# Substitutions in a minibinder against bacterial glutamyl-tRNA amidotransferase

Target sequence: MVVPETATMSLKQKITDDMKAAMRSGDTKQRDTIRLLQAAIKQREVDERIVLDDAAVIAVIEKMLKQRRDSIAQYEAALRNDLADKEKDEVAILSAYMPQALNDAEIDTLIAEAISATGAKNMQDMGKVMALLKSRLAGRADMAKVSILIKEKISA

Starting binder: DRIERYMARLRIIFRLANDGGSDPDDVRNAFRDIIRELRRLAGGSPILRFLYEQLLEAREDFEALQ

Predicted starting complex, target first:
Amino acid sequence: MVVPETATMSLKQKITDDMKAAMRSGDTKQRDTIRLLQAAIKQREVDERIVLDDAAVIAVIEKMLKQRRDSIAQYEAALRNDLADKEKDEVAILSAYMPQALNDAEIDTLIAEAISATGAKNMQDMGKVMALLKSRLAGRADMAKVSILIKEKISA
Amino acid sequence: DRIERYMARLRIIFRLANDGGSDPDDVRNAFRDIIRELRRLAGGSPILRFLYEQLLEAREDFEALQ
Repeated sequence: MVVPETATMSLKQKITDDMKAAMRSGDTKQRDTIRLLQAAIKQREVDERIVLDDAAVIAVIEKMLKQRRDSIAQYEAALRNDLADKEKDEVAILSAYMPQALNDAEIDTLIAEAISATGAKNMQDMGKVMALLKSRLAGRADMAKVSILIKEKISA
Repeated sequence: DRIERYMARLRIIFRLANDGGSDPDDVRNAFRDIIRELRRLAGGSPILRFLYEQLLEAREDFEALQ
């Protein structure tokens, strides 16, 4: 009985391992989608001169998902379901890396903790609160809704 | 910008290669054209070099399935 080391590996390592598996299986759609994901990660790491942690990788994936979902909506509105389906294939592959969404109670708790930790009192403090929350909420909450909730709590 | 435009072009080439209905010579020509561009640019940019290397690997994968 062996505890696989994969239980503790980073998201970047999981993406790399999945690439290798897709190469062996001949799953060209997954392989090519992962290539694009790896390129987007590399772009961020080079531009910012850092190594991305899991939260930053999730943010990259979230941006890629948004772009594809916007394209799906446009193609469906134009009755081009053939093009929308190609986008949906990539969405399915990318979505497998996203963490489970937080419920409203979990989001409220994290917001309250971040406001307390930063001492935030007004909208000028919004950036500090959001910076603290970014890694905890990445890919798990609608950041527009979170921003509204922070504003409501600061004003309370 | 330039990186995002190259990634968009790679998406198109990958879809062409995966459709199964495309003439293999058309797919080869599409790979050749973008590989030639990226080879000229890759020496000055780590991300363009990464894309170039990924594209070479993808072309090899395409040929292996023919």

All structures and outcomes here come from computational predictions, not from measurements of binding.

## L to H at position 10, F to Q at 14, F to A at 50

This mutant is predicted to weaken binding greatly and has no reliable pose. In the starting binder, the working design for now, F14 lies against target D32, R35 and L36, and F50 against Q38, A39 and K42, while L10 only grazes L36. Removing both rings probably costs much of the nonpolar packing.

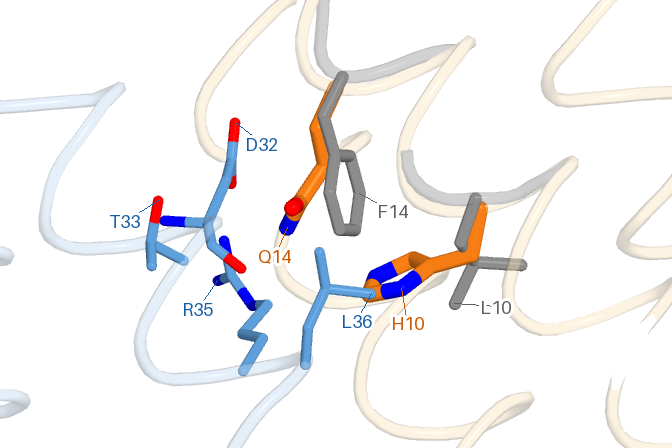
L to H at 10 and F to Q at 14 overlaid on the earlier pose, with old side chains gray, new ones orange and target D32, R35 and L36 blue. These views use one predicted model apiece and draw its polar contacts as dashes; the discussion ignores those that don't recur across predictions.

## R to G at position 11, F to L at 14

The pair is predicted to weaken binding, leaving the pose uncertain. Binder R11 packs against target L36 and forms salt bridges with E87 and E90, despite the like charge of nearby R68. Glycine offers neither contact and can loosen a helix, while leucine may only partly replace the F14 ring.

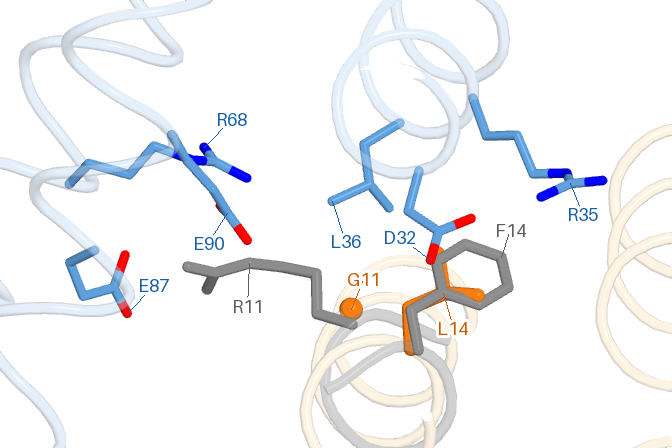
R to G at 11 and F to L at 14 near target L36, E87 and E90.

## R to Y at position 15, F to P at 50, Q to E at 54

Much weaker binding is predicted, without a dependable pose. Binder R15 rests on target K86 and pairs with E87 and E90, which neutral tyrosine cannot do by charge. Proline removes the F50 ring and may distort helix 3. Binder Q54 hardly reaches target R35.

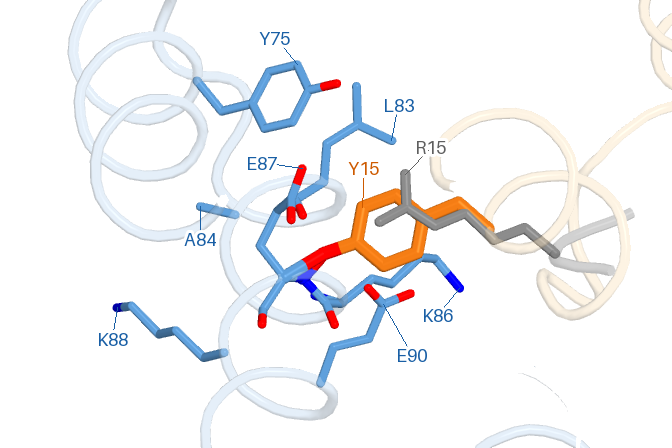
R to Y at 15 near target K86, E87 and E90.

## R to N at position 15, F to E at 50

These substitutions are predicted to weaken binding sharply, and placement is unresolved. Asparagine lacks the reach and charge of binder R15. Glutamate could in principle pair with target K42, but a charge probably sits poorly where F50 covers A39.

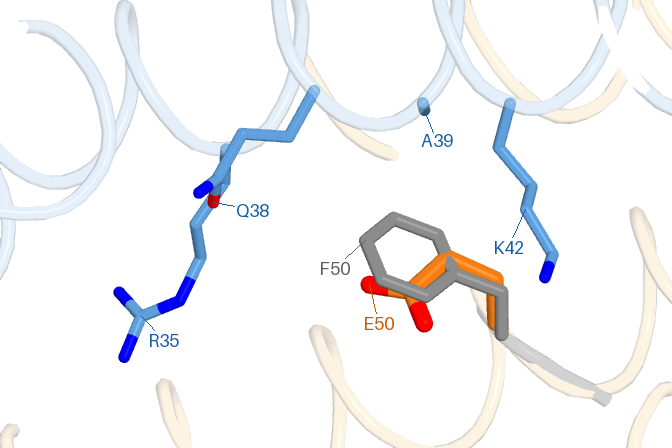
F to E at 50 overlaid on the earlier pose, beside target Q38, A39 and K42.

## D to I at position 19, E to A at 57, A to L at 58

The model predicts a large weakening of binding and settles on no pose. Two salt bridges become impossible: binder D19 to target K86, and binder E57 to target R35. Leucine adds bulk where A58 only brushes R35, seemingly without compensating.

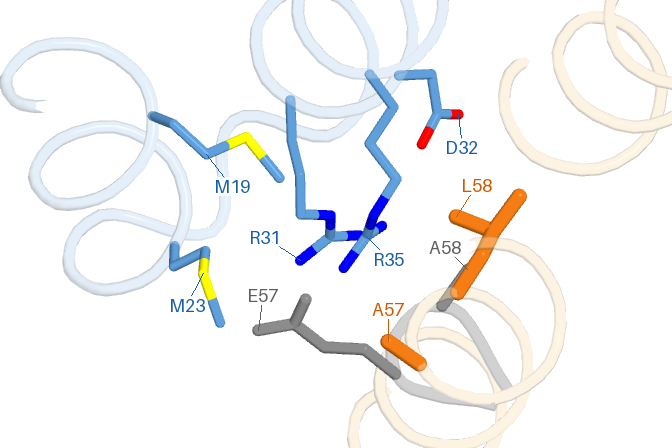
E to A at 57 and A to L at 58 near target M23, R31 and R35.

## F to W at position 14, D to S at 61

Binding is predicted to weaken markedly, with no trustworthy pose. Serine gives up the charge that binder D61 shares between target R31 and R35. Tryptophan keeps position 14 aromatic but may be too large; the two effects cannot be separated.

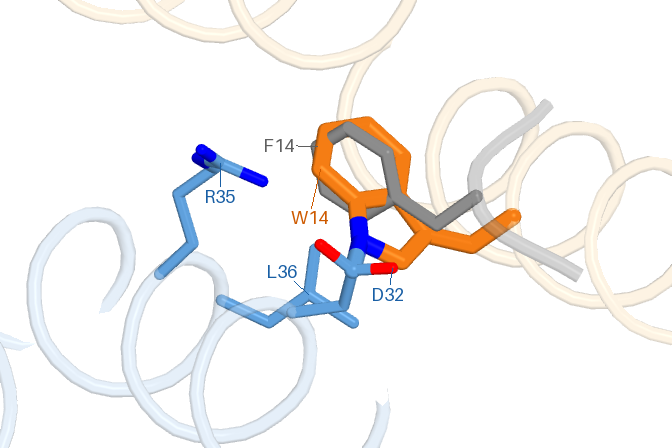
F to W at 14 beside target D32, R35 and L36.

## R to N at position 11, Q to N at 54, E to Y at 57

This combination is predicted to weaken binding, and its placement is doubtful. It neutralizes binder R11, the partner of target E87 and E90, and binder E57, the partner of R35. Those losses seem likelier causes than shortening the marginal Q54.

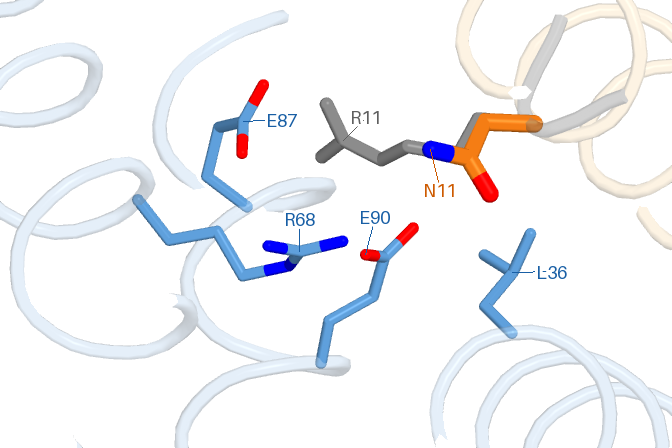
R to N at 11 overlaid on the earlier pose, near target R68, E87 and E90.

## E to H at position 4, R to E at 15, L to A at 51

Predicted binding weakens severely, and no clear pose emerges. Reversing the charge of binder R15 probably turns its attraction to target E87 and E90 into repulsion. Histidine also removes the acid that pairs with target K63, and alanine trims binder L51, which only skims target A39.

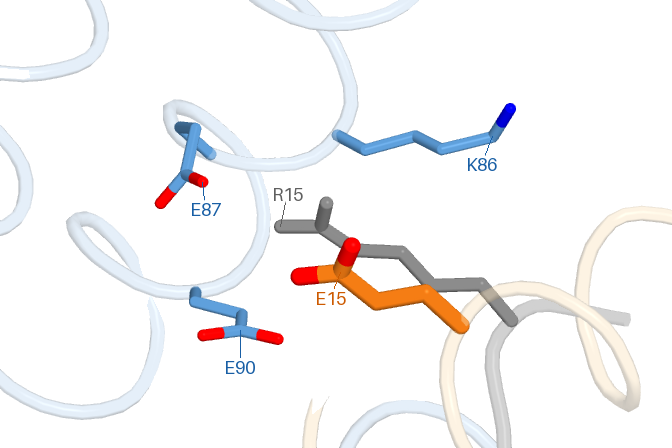
R to E at 15 near target K86, E87 and E90.

## N to S at position 18, I to Y at 47

Together these are predicted to weaken binding substantially, with the pose left open. Serine may be too short to keep the hydrogen bonds from binder N18 to target T28 and D32. Tyrosine brings a ring and a hydroxyl where I47 meets target K42 and Q43, but its own effect is unknown.

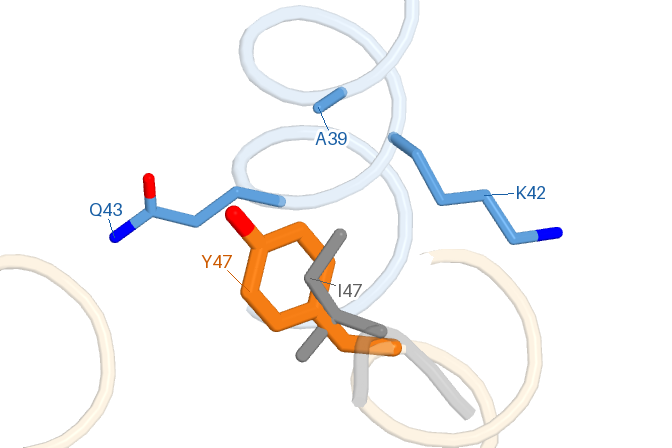
I to Y at 47 beside target A39, K42 and Q43.

## F to S at position 14, D to Y at 61

The prediction is for far weaker binding, without a credible pose. Small, polar serine probably leaves target L36 poorly covered, and tyrosine cannot reproduce the salt bridges from binder D61 to target R31 and R35.

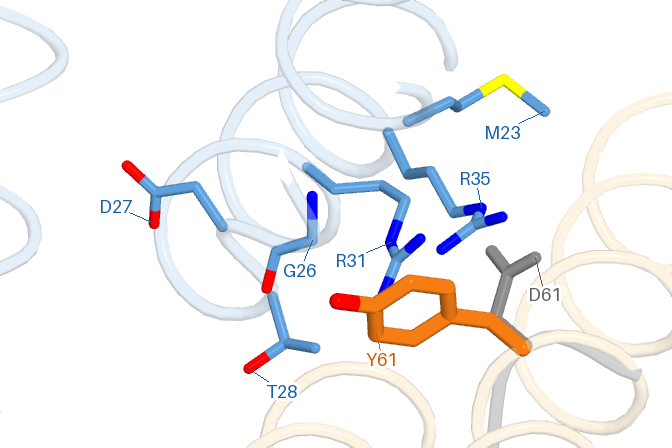
D to Y at 61 overlaid on the earlier pose, near target R31 and R35.

## M to F at position 7, Q to N at 54, A to E at 58

This trio is predicted to weaken binding heavily and cannot be placed reliably. Flexible binder M7 fits against target A39 and A40, where a rigid ring may crowd the helix. Binder positions 54 and 58 only graze target R35, and an acid at 58 brings no evident rescue.

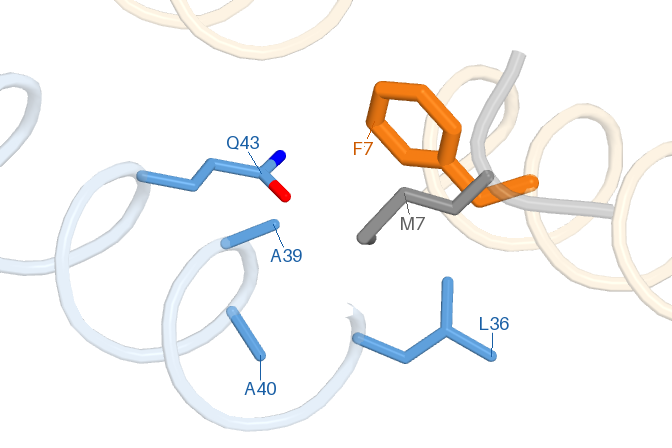
M to F at 7 beside target L36, A39 and A40.

## R to S at position 11, R to I at 15, N to D at 18

A steep weakening of binding is predicted, with no firm pose. Both binder arginines facing target E87 and E90 are gone. Aspartate also puts a negative charge where N18 hydrogen-bonds to target D32, which probably adds repulsion.

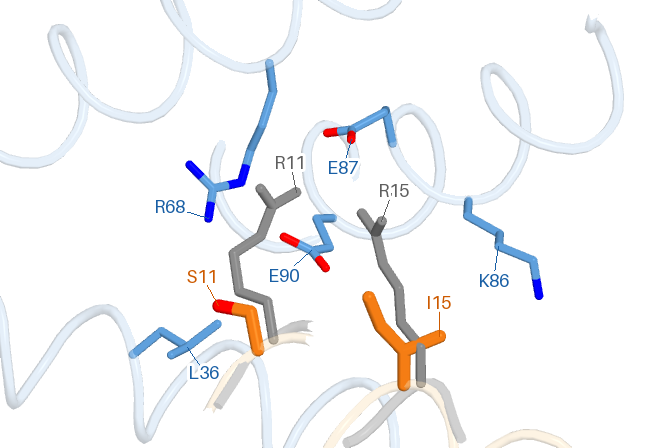
R to S at 11 and R to I at 15 overlaid on the earlier pose, near target E87 and E90.

## F to Y at position 50, E to P at 57

The mutant is predicted to weaken binding, and its pose is unsettled. Tyrosine retains the ring that lies on target Q38, A39 and K42. Proline is the likelier liability, since it removes the salt bridge to target R35 and may kink helix 3.

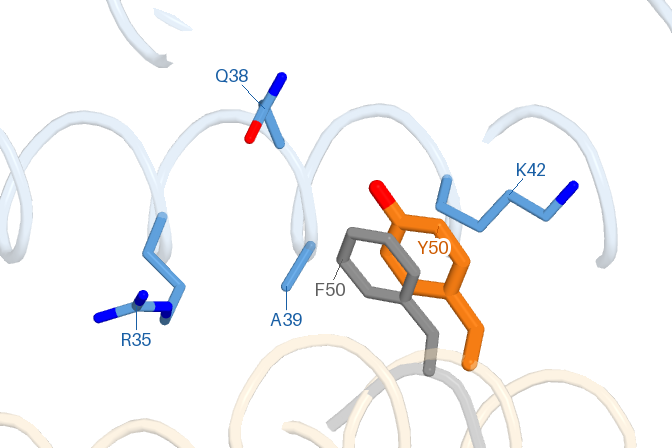
F to Y at 50 beside target Q38, A39 and K42.

## I to F at position 47, L to E at 65

These two substitutions are predicted to strengthen binding greatly, and the mutant becomes the working design. Binder F47 keeps the isoleucine's contacts with target K42 and Q43 and extends to A39. Where L65 only brushed target T28 and R31, E65 forms a salt bridge with R31. Binder L10 now packs against target L36, while M7 loses A40. Broader packing and the new charge pair may both contribute.

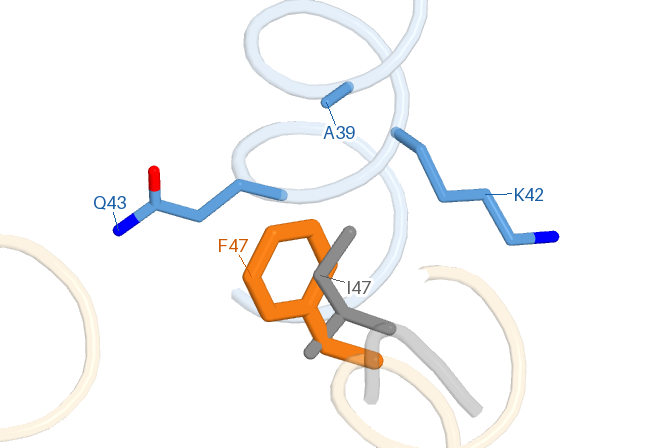
I to F at 47 beside target A39, K42 and Q43.

## F to M at position 14, E to Y at 65

Against the new working design, binding is predicted to weaken considerably. Binder M14 still touches target D32, R35 and L36, but Y65 trades the R31 salt bridge for packing on T28. Binder R15, N18 and A58 also lose contacts with target K86, T28 and R35, respectively. Gains by binder M7 on target A40 and Q54 on R35 apparently fall short.

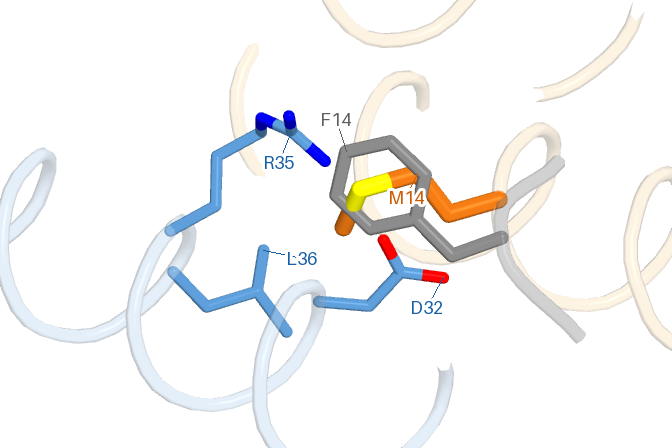
F to M at 14 beside target D32, R35 and L36.

## F to A at position 14, N to I at 18, E to L at 65

This set is predicted to weaken binding drastically, with no convincing pose. Alanine strips away the ring over target L36, isoleucine's side chain cannot hydrogen-bond to T28 or D32, and leucine undoes the charge pair with R31. Any of these could matter.

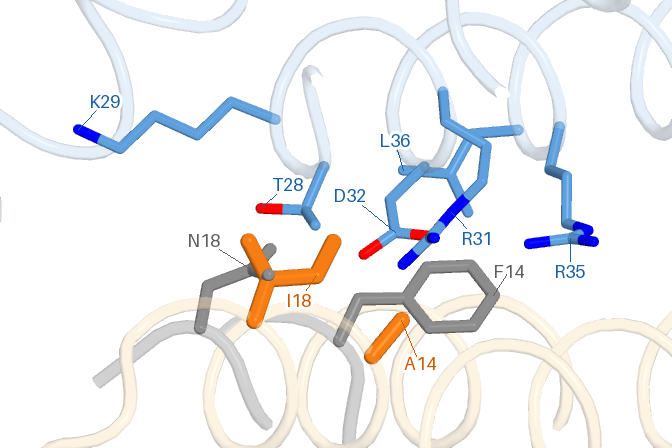
F to A at 14 and N to I at 18 overlaid on the earlier pose, near target T28, D32 and L36.

## I to K at position 3, G to P at 43, S to N at 45

The three are predicted to strengthen binding, and all join F47 and E65 in the working design. Binder K3 packs against target Q43 as isoleucine did and adds a salt bridge with D47. Binder loop positions 43 and 45 make no stable target contact before or after, so any effect there is probably indirect. Binder M7 regains target A40, and Q54 packs against R35 and hydrogen-bonds to its backbone. No substitution can be credited alone.

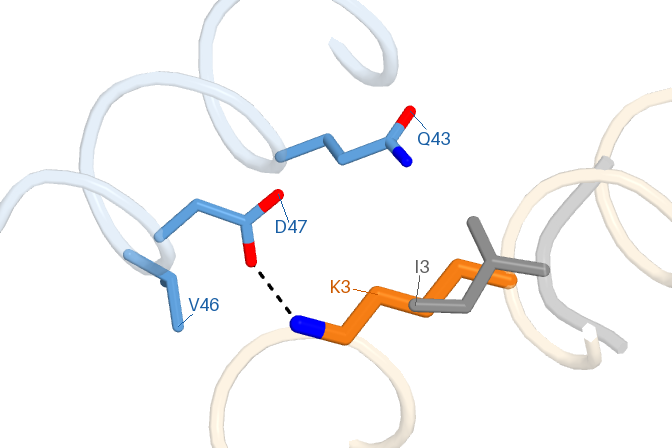
I to K at 3 near target Q43, V46 and D47.

## L to V at position 10, N to R at 18

Predicted binding is essentially unchanged, so the working design stands. Binder R18 exchanges hydrogen bonds with target T28 and D32 for a salt bridge to D32 and packing on T28 and K29. The shorter V10 scarcely reaches target L36. A gain and a loss may cancel, or both may be negligible.

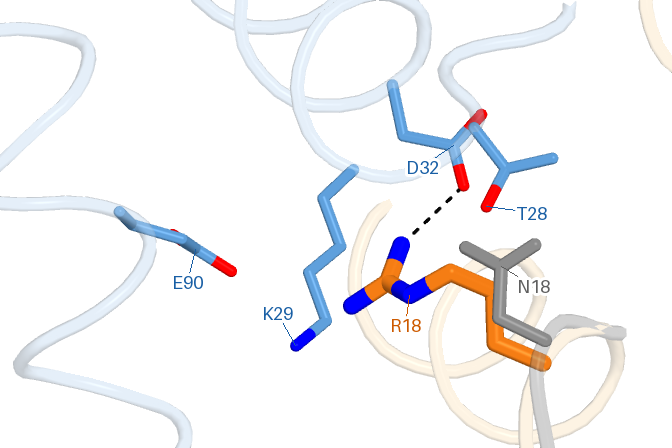
N to R at 18 near target T28, K29 and D32.

## The resulting design

The best design overall carries K3, P43, N45, F47 and E65. It has a confidently modelled interface and is predicted to bind far more strongly than the starting binder.

Final binder: DRKERYMARLRIIFRLANDGGSDPDDVRNAFRDIIRELRRLAPGNPFLRFLYEQLLEAREDFEAEQ

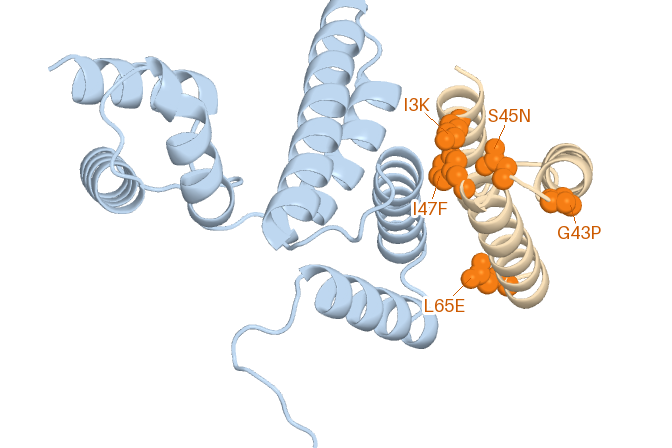
The whole final complex, with the target pale blue, the binder pale orange and side chains that differ from the start as orange spheres.

## What the target wants

The predictions favor a nonpolar center on binder helices 1 and 3: M7 against target A39 and A40, L10 and F14 over L36, and F47 and F50 around K42. Around it they favor complementary charges: binder R11 and R15 for target E87 and E90, K3 for D47, E57 and D61 for R35, and D61 and E65 for R31. Binder position 18 appears to suit a hydrogen-bond donor that reaches target D32, either asparagine or arginine.

They disfavor replacing binder F14 or F50, removing or reversing those charges, and putting proline inside helix 3. Every mutant combines substitutions, so these preferences for individual positions remain inferences.